Engineer: The target is a polymerase beta nucleotidyltransferase domain-containing protein from the Bacteroidota/Chlorobiota group: MNNQNSKFDLIRNQILNIIFRHLDKSKTTVYLFGSRAENKNGKYSDIDIGLISEEGEIPSDAYNNIVEEVNNNVETLLKIDVVDFNRVDEDFKNFALKEARL

The starting design is a 94-residue minibinder: SQELLRKLLEVIEEIIELMKKTGKPFSLSEVIEFIKENHPELASEIDDEELERIVERMLRLGLLFNPKEKKFVYDRKKKEKFREIVERIIEEEN

This is the structural model for those sequences.
Amino acid sequence: MNNQNSKFDLIRNQILNIIFRHLDKSKTTVYLFGSRAENKNGKYSDIDIGLISEEGEIPSDAYNNIVEEVNNNVETLLKIDVVDFNRVDEDFKNFALKEARL
Amino acid sequence: SQELLRKLLEVIEEIIELMKKTGKPFSLSEVIEFIKENHPELASEIDDEELERIVERMLRLGLLFNPKEKKFVYDRKKKEKFREIVERIIEEEN
Repeated sequence: MNNQNSKFDLIRNQILNIIFRHLDKSKTTVYLFGSRAENKNGKYSDIDIGLISEEGEIPSDAYNNIVEEVNNNVETLLKIDVVDFNRVDEDFKNFALKEARL
Repeated sequence: SQELLRKLLEVIEEIIELMKKTGKPFSLSEVIEFIKENHPELASEIDDEELERIVERMLRLGLLFNPKEKKFVYDRKKKEKFREIVERIIEEEN
């Protein structure tokens, strides 16, 4: 049975708090995708975050602030990549989201 | 390893103290060169890409980053919690 007091929950909450300071929570979906979304045996998996706003492309200032704040304030040594899924082609988005749905 | 990360933590704290004393901002590349020149045994135990990634993450946790100049600047509040945060990360992520 999964114990939800894991240290990953702290990192997730820090990321979400940063994102929702800049974006409307009711209009924004946040995805964890890539190797971190799967429990991989790799030692140094990146954290990949995908964003979808119902309002379309995230404004450049908001996006840049999210990236800076995540990289400066989230308490991890892992690399964090943030992607606006409304700015990438549909093939990349569909590929990235295949594993994130589960 | 945890031992390597703890050694690196101590080196980063030396660099932060130097920045506090001098007021001089440093780029990532300048910090990497400092580590290679002053702590070559430690630098040799970590491949260059991994060293750069870990050092950048530690610097961002302990200093302010100026993205226009691409330099790190001393900040009292970041320094105050830096060691506690990184020691917790080392224990949890290894």

How does it sit?

Analyst: All structures and outcomes here are computed predictions, not laboratory measurements. The binder's fourth and fifth helices meet the target's helix and loop from Glu68 to Leu77. Binder Arg60 and Arg88 form salt bridges with target Glu68 and Glu75, respectively. Binder Met58 and Ile89 rest against target Leu77, while binder Arg53, Arg57, Lys78 and Glu93 hydrogen-bond to the target's backbone.

Engineer: What happens in the first trial, with binder mutations Arg53 to Tyr and Lys78 to Arg?

Analyst: Predicted affinity increases, and both are carried forward. In helix 4, Arg53 bonds to the backbone of target Leu77, whereas Tyr53 bonds to that of Leu78 and Lys79 and lies against both. In helix 5, Arg78 keeps the bond to target Asn72's backbone and adds one to Asn73.

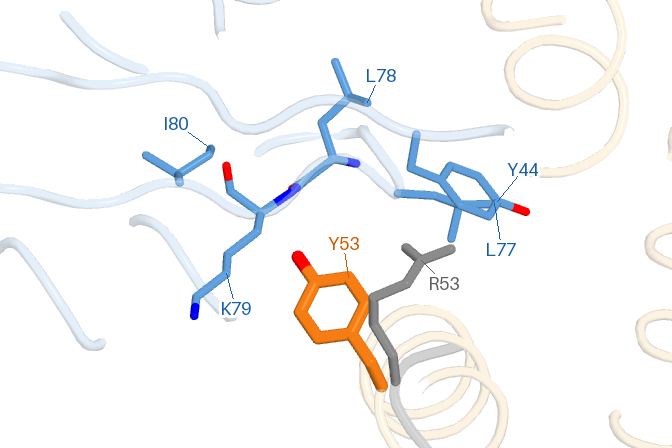
Arg53 to Tyr, with the old side chain gray, the new one orange, and target residues including Leu77, Leu78 and Lys79 blue. Dashes in these pictures mark polar contacts in a single prediction; the text counts only contacts that most of the models share.

Engineer: What about Ser1 to Glu, Leu5 to Gln, Arg60 to Glu and Glu93 to Phe?

Analyst: The calculation strongly disfavors them against the best design so far and finds no reliable placement. Glu60 would face the like-charged target Glu68, and Phe93 cannot reproduce glutamate's hydrogen bonds to target Thr76 and Leu77. Either could contribute.

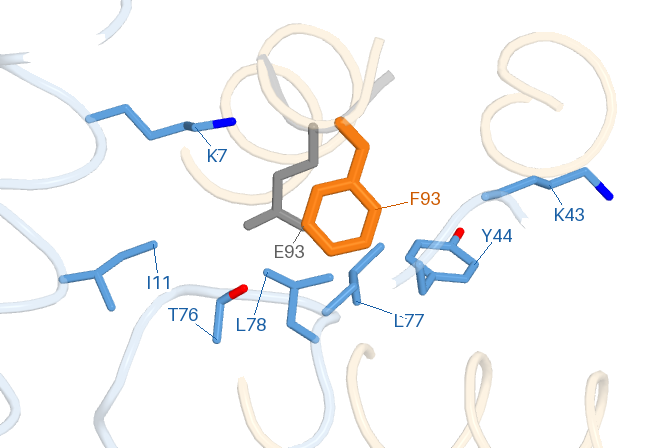
Glu93 to Phe, overlaid on the earlier pose near target Lys7, Thr76 and Leu77.

Engineer: And Ser1 to Ala with Leu61 to Ile?

Analyst: Predicted affinity decreases. Position 1 makes no lasting contact either way, but in helix 4, Leu61 leans on target Glu75 and Ile61 does not. Branching closer to the backbone may fit less well.

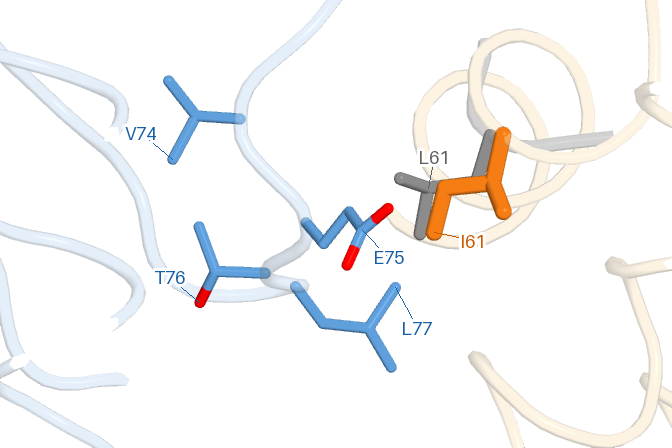
Leu61 to Ile beside target Val74, Glu75 and Thr76.

Engineer: How do Arg57 to Phe and Glu93 to Leu fare?

Analyst: They are computed to be highly unfavorable, leaving the binding mode uncertain. Arg57 hydrogen-bonds to target Asn71's backbone, and Glu93 to target Thr76 and Leu77. Hydrocarbon side chains cannot supply those bonds, which may explain the loss.

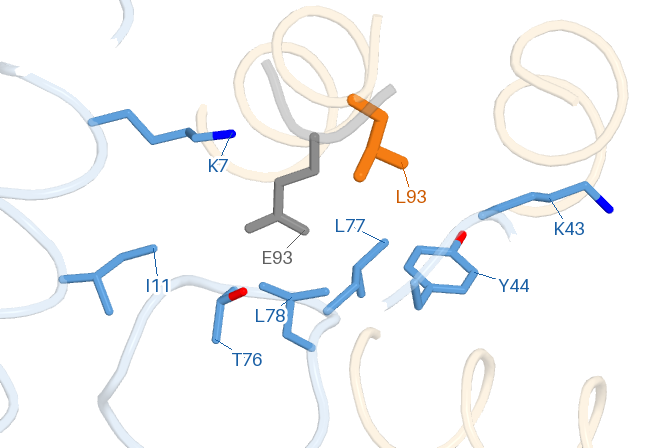
Glu93 to Leu, superimposed on the earlier pose near target Thr76, Leu77 and Leu78.

Engineer: Glu92 to Lys with Glu93 to Gln?

Analyst: The pair is predicted to be deleterious. Position 92 keeps its backbone hydrogen bond to target Lys7 but stops packing there, and Gln93 only grazes the target, losing the bonds to Thr76 and Leu77. A less negative binder tail may suit Lys7 poorly.

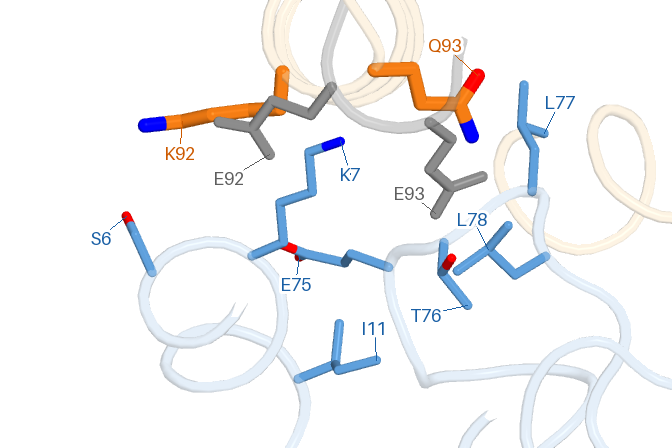
Glu92 to Lys and Glu93 to Gln near target Lys7, Thr76 and Leu77.

Engineer: What follows from Phe65 to Lys and Arg78 to Ser?

Analyst: Predicted affinity decreases sharply. Phe65, in the first strand, brushes target Glu68 and Asn72, and Arg78 bonds to target Asn72 and Asn73. Neither replacement holds a contact. Serine is probably too short, though its share of the loss is unknown.

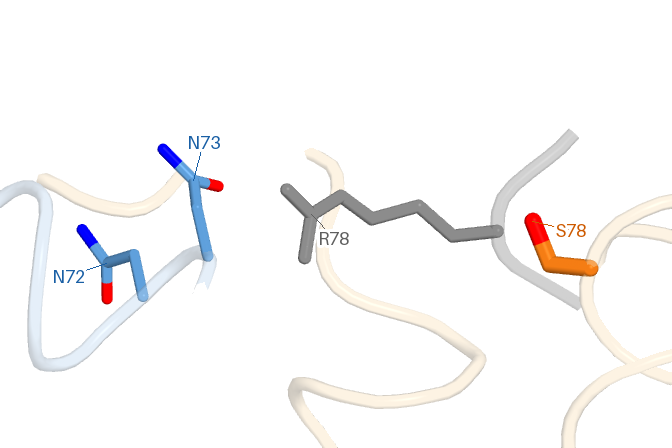
Arg78 to Ser beside target Asn72 and Asn73.

Engineer: What does Tyr53 to Arg do alone?

Analyst: The reversal is disfavored by the calculation. Arginine touches target Tyr44 and bonds to Leu77's backbone, but gives up the bonds and packing at Leu78 and Lys79. This isolates a predicted benefit of tyrosine, perhaps from combining a ring with a hydroxyl.

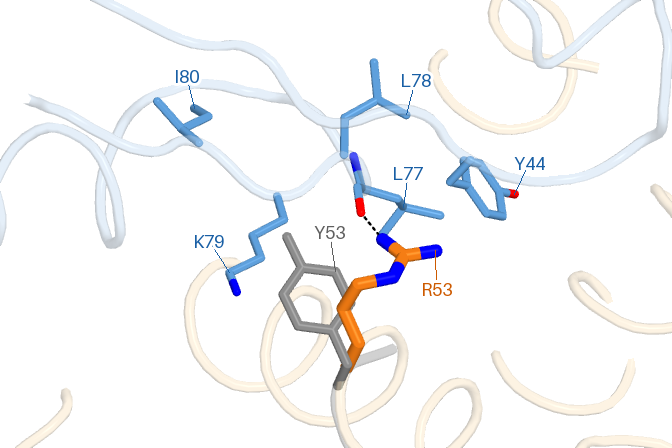
Tyr53 to Arg among target Tyr44, Leu77, Leu78 and Lys79.

Engineer: And Tyr53 to Arg together with Met58 to Glu, Glu93 to Trp and Asn94 to Gly?

Analyst: That is predicted to be strongly deleterious, with no dependable pose. Besides removing Tyr53 and Glu93, it puts a charge where Met58 covers hydrophobic target Leu77, plausibly a further cost. Asn94 has no stable contact to lose.

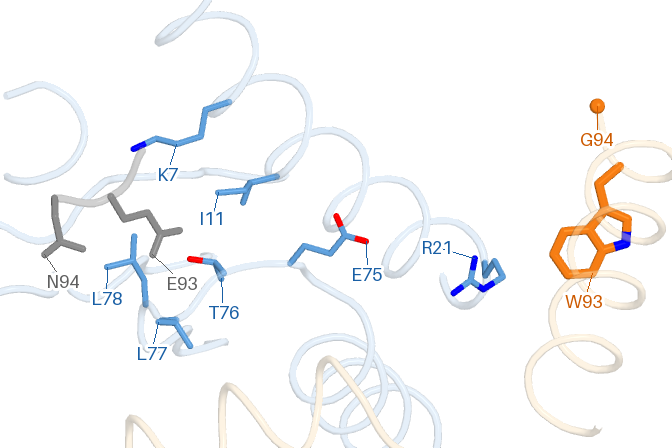
Glu93 to Trp and Asn94 to Gly, laid over the earlier pose near target Lys7, Thr76 and Leu77.

Engineer: How about Tyr53 to His with Glu93 to Thr?

Analyst: This trial is predicted to be neutral and is not kept. His53 bonds to the backbone of target Leu77 and Lys79 and still rests on Lys79. Thr93 loses glutamate's contacts, while binder Leu5 gains packing against target Leu77, possibly compensating.

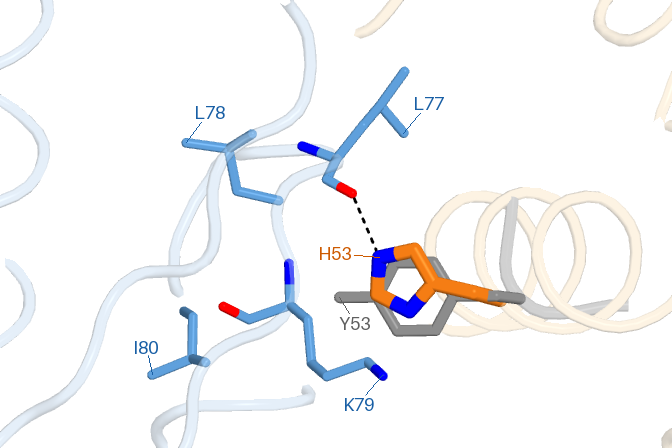
Tyr53 to His beside target Leu77, Leu78 and Lys79.

Engineer: Asn66 to Asp?

Analyst: Predicted affinity is essentially unchanged, so Asn66 stays. Neither residue at this strand position engages the target, and a new bond from binder Tyr53 to target Leu77's backbone brings no evident gain.

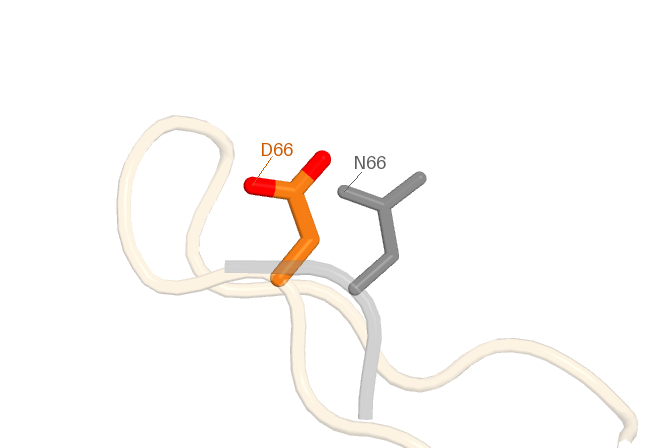
Asn66 to Asp, with no target residue near enough to draw.

Engineer: What about Gln2 to Lys, Glu33 to Ser, Val73 to Ser and Lys79 to Ser in the binder?

Analyst: The set is favored by the calculation and joins the best design so far. None of these positions steadily touches the target before or after, and binder Glu93 stops packing against target Lys7. The contacts do not explain the gain.

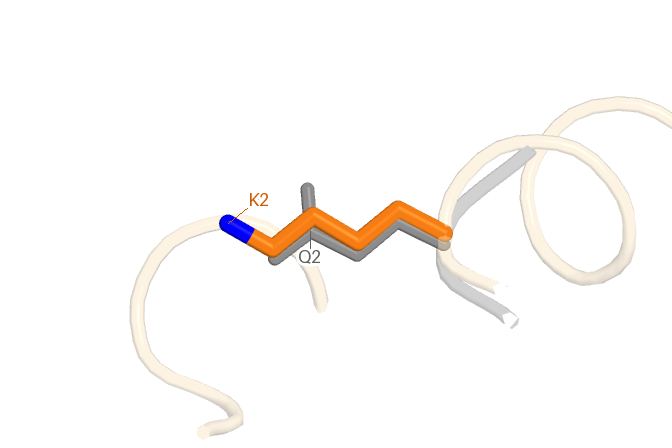
Gln2 to Lys, with no target residue close enough to show.

Engineer: What does Ile89 to Lys do?

Analyst: Predicted affinity decreases greatly, and the binder cannot be placed with confidence. Ile89, in helix 5, nestles against target Thr76 and Leu77. A flexible, charged lysine is probably a poor substitute in that largely nonpolar contact.

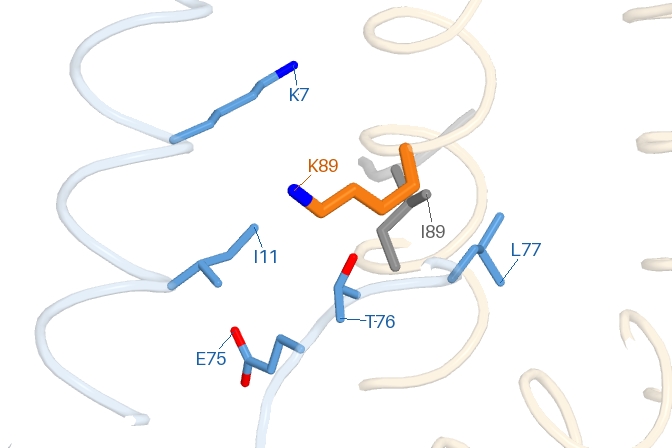
Ile89 to Lys, overlaid on the earlier pose beside target Glu75, Thr76 and Leu77.

Engineer: And Phe65 to His?

Analyst: It is predicted to be beneficial and is carried forward. Phenylalanine only skims target Glu68 and Asn72, whereas histidine hydrogen-bonds to Glu68. Binder Pro67 also settles against Glu68, and binder Arg60 against target Asn71. A polar ring seems better matched to this polar helix face.

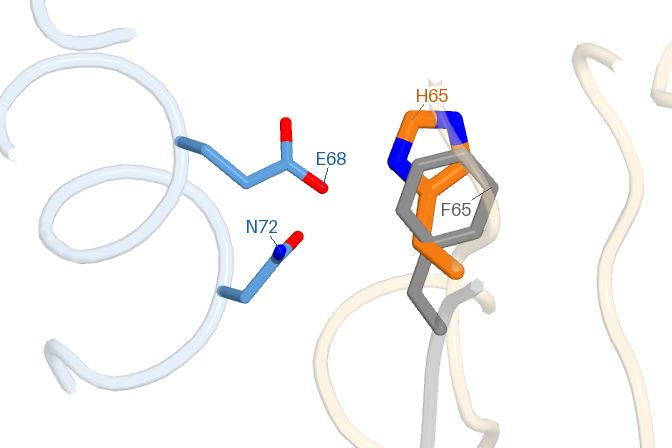
Phe65 to His beside target Glu68 and Asn72.

Engineer: How does Leu61 to Tyr fare?

Analyst: It is computed to be very unfavorable. Leucine lightly touches the target loop, while tyrosine bonds to the backbone of target Val74 and Thr76 and presses on Glu75. Binder Tyr53 and Arg57 gain loop contacts too, but the former loses target Tyr44 and Asp46, and the latter target Lys79. The bulky ring may disturb more than its new bonds repay.

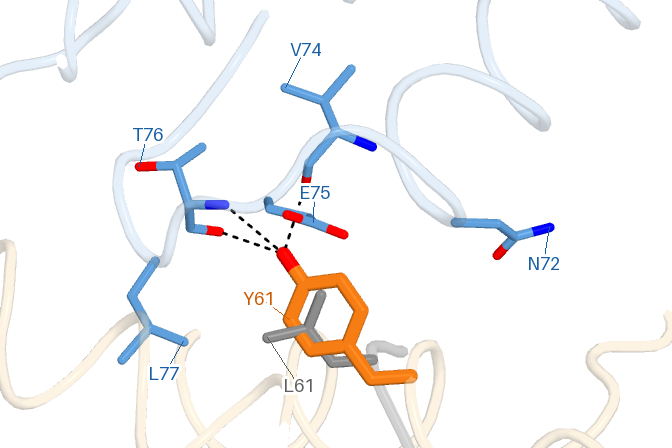
Leu61 to Tyr beside target Val74, Glu75 and Thr76.

Engineer: Tyr53 to Phe with Arg60 to Lys?

Analyst: The calculation heavily disfavors the pair, and the pose shifts. Lacking a hydroxyl, Phe53 lies against target Leu78 and Lys79 without the bonds to Asp46 and Lys79's backbone. Lys60 still bonds to target Asn72 but loses the Glu68 salt bridge, and binder His65 and Pro67 also leave Glu68. Either mutation could be responsible.

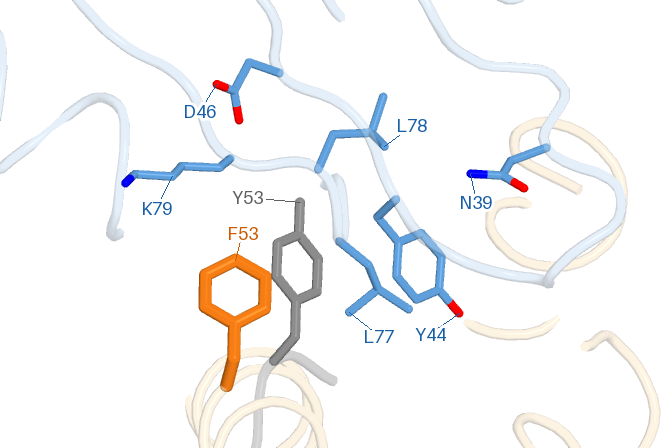
Tyr53 to Phe among target Tyr44, Asp46, Leu78 and Lys79.

Engineer: What about Arg57 to His and Ile85 to Val?

Analyst: Predicted affinity decreases steeply, and no trustworthy pose emerges. Arg57 spans target Asn71, Leu77 and Lys79, while Ile85 in helix 5 sits against target Glu75. Both replacements are smaller and may fall short of those partners.

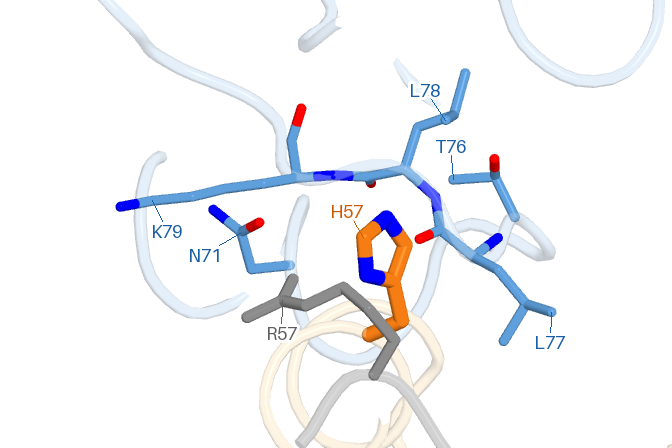
Arg57 to His, superimposed on the earlier pose near target Asn71, Leu77 and Lys79.

Engineer: And Glu49 to Asp with Ile54 to Val?

Analyst: They are predicted to be neutral and are not adopted. In helix 4, position 49 trades packing on target Asn41 for a glancing touch on Tyr44, and position 54 loses Tyr44. Binder Arg60 gains packing on target Asn72. The lost contacts may be minor, or offset.

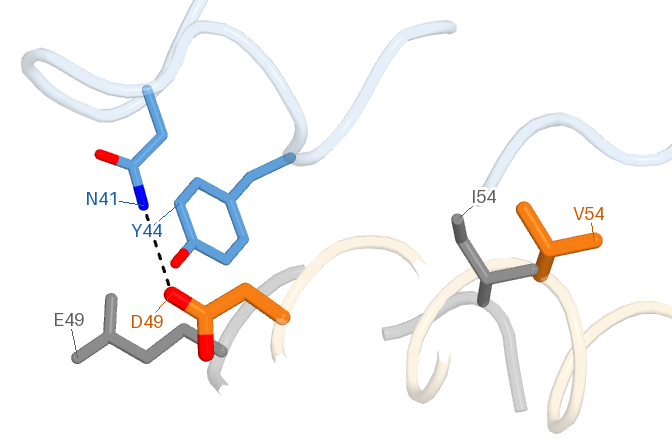
Glu49 to Asp and Ile54 to Val near target Asn41 and Tyr44.

Engineer: Which design is best overall?

Analyst: It carries Gln2 to Lys, Glu33 to Ser, Arg53 to Tyr, Phe65 to His, Val73 to Ser, Lys78 to Arg and Lys79 to Ser. The calculation strongly favors it over the start, with a confidently predicted interface: SKELLRKLLEVIEEIIELMKKTGKPFSLSEVISFIKENHPELASEIDDEELEYIVERMLRLGLLHNPKEKKFSYDRKRSEKFREIVERIIEEEN

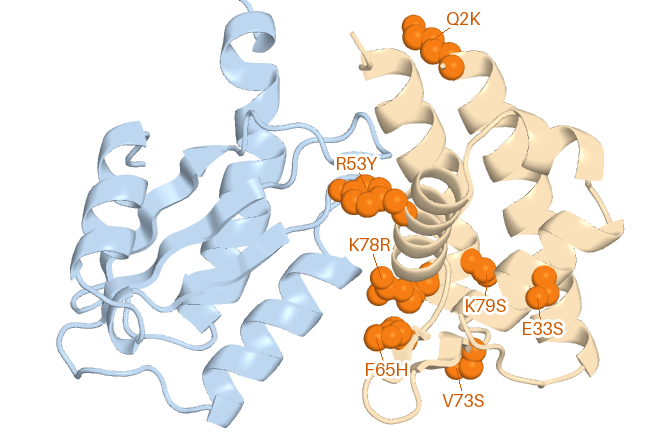
The whole final complex, with the target pale blue, the binder pale orange and side chains that differ from the start as orange spheres.

Engineer: What does this target want from a binder?

Analyst: The predictions favor nonpolar packing on target Leu77, supplied by binder Met58 and Ile89, with polar contacts around it. At binder position 53 they favor a ring that can hydrogen-bond: tyrosine reaches target Tyr44, Asp46 and Lys79, and histidine is tolerated in one combination. At position 65 they prefer histidine to phenylalanine opposite target Glu68.

The favored design also uses long arginines: binder Arg57 reaches target Asn71, Arg60 pairs with Glu68, Arg78 meets Asn72 and Asn73, and Arg88 pairs with Glu75, on which binder Ile85 rests. No trial isolates their individual worth.

The predictions argue against lysine at position 89 and bulky tyrosine at 61, despite its extra hydrogen bonds. From combined mutations only, they also discourage replacing Arg57, Arg60 or Arg78, or putting large hydrophobic residues at 93, although Glu93 is not among the final contacts.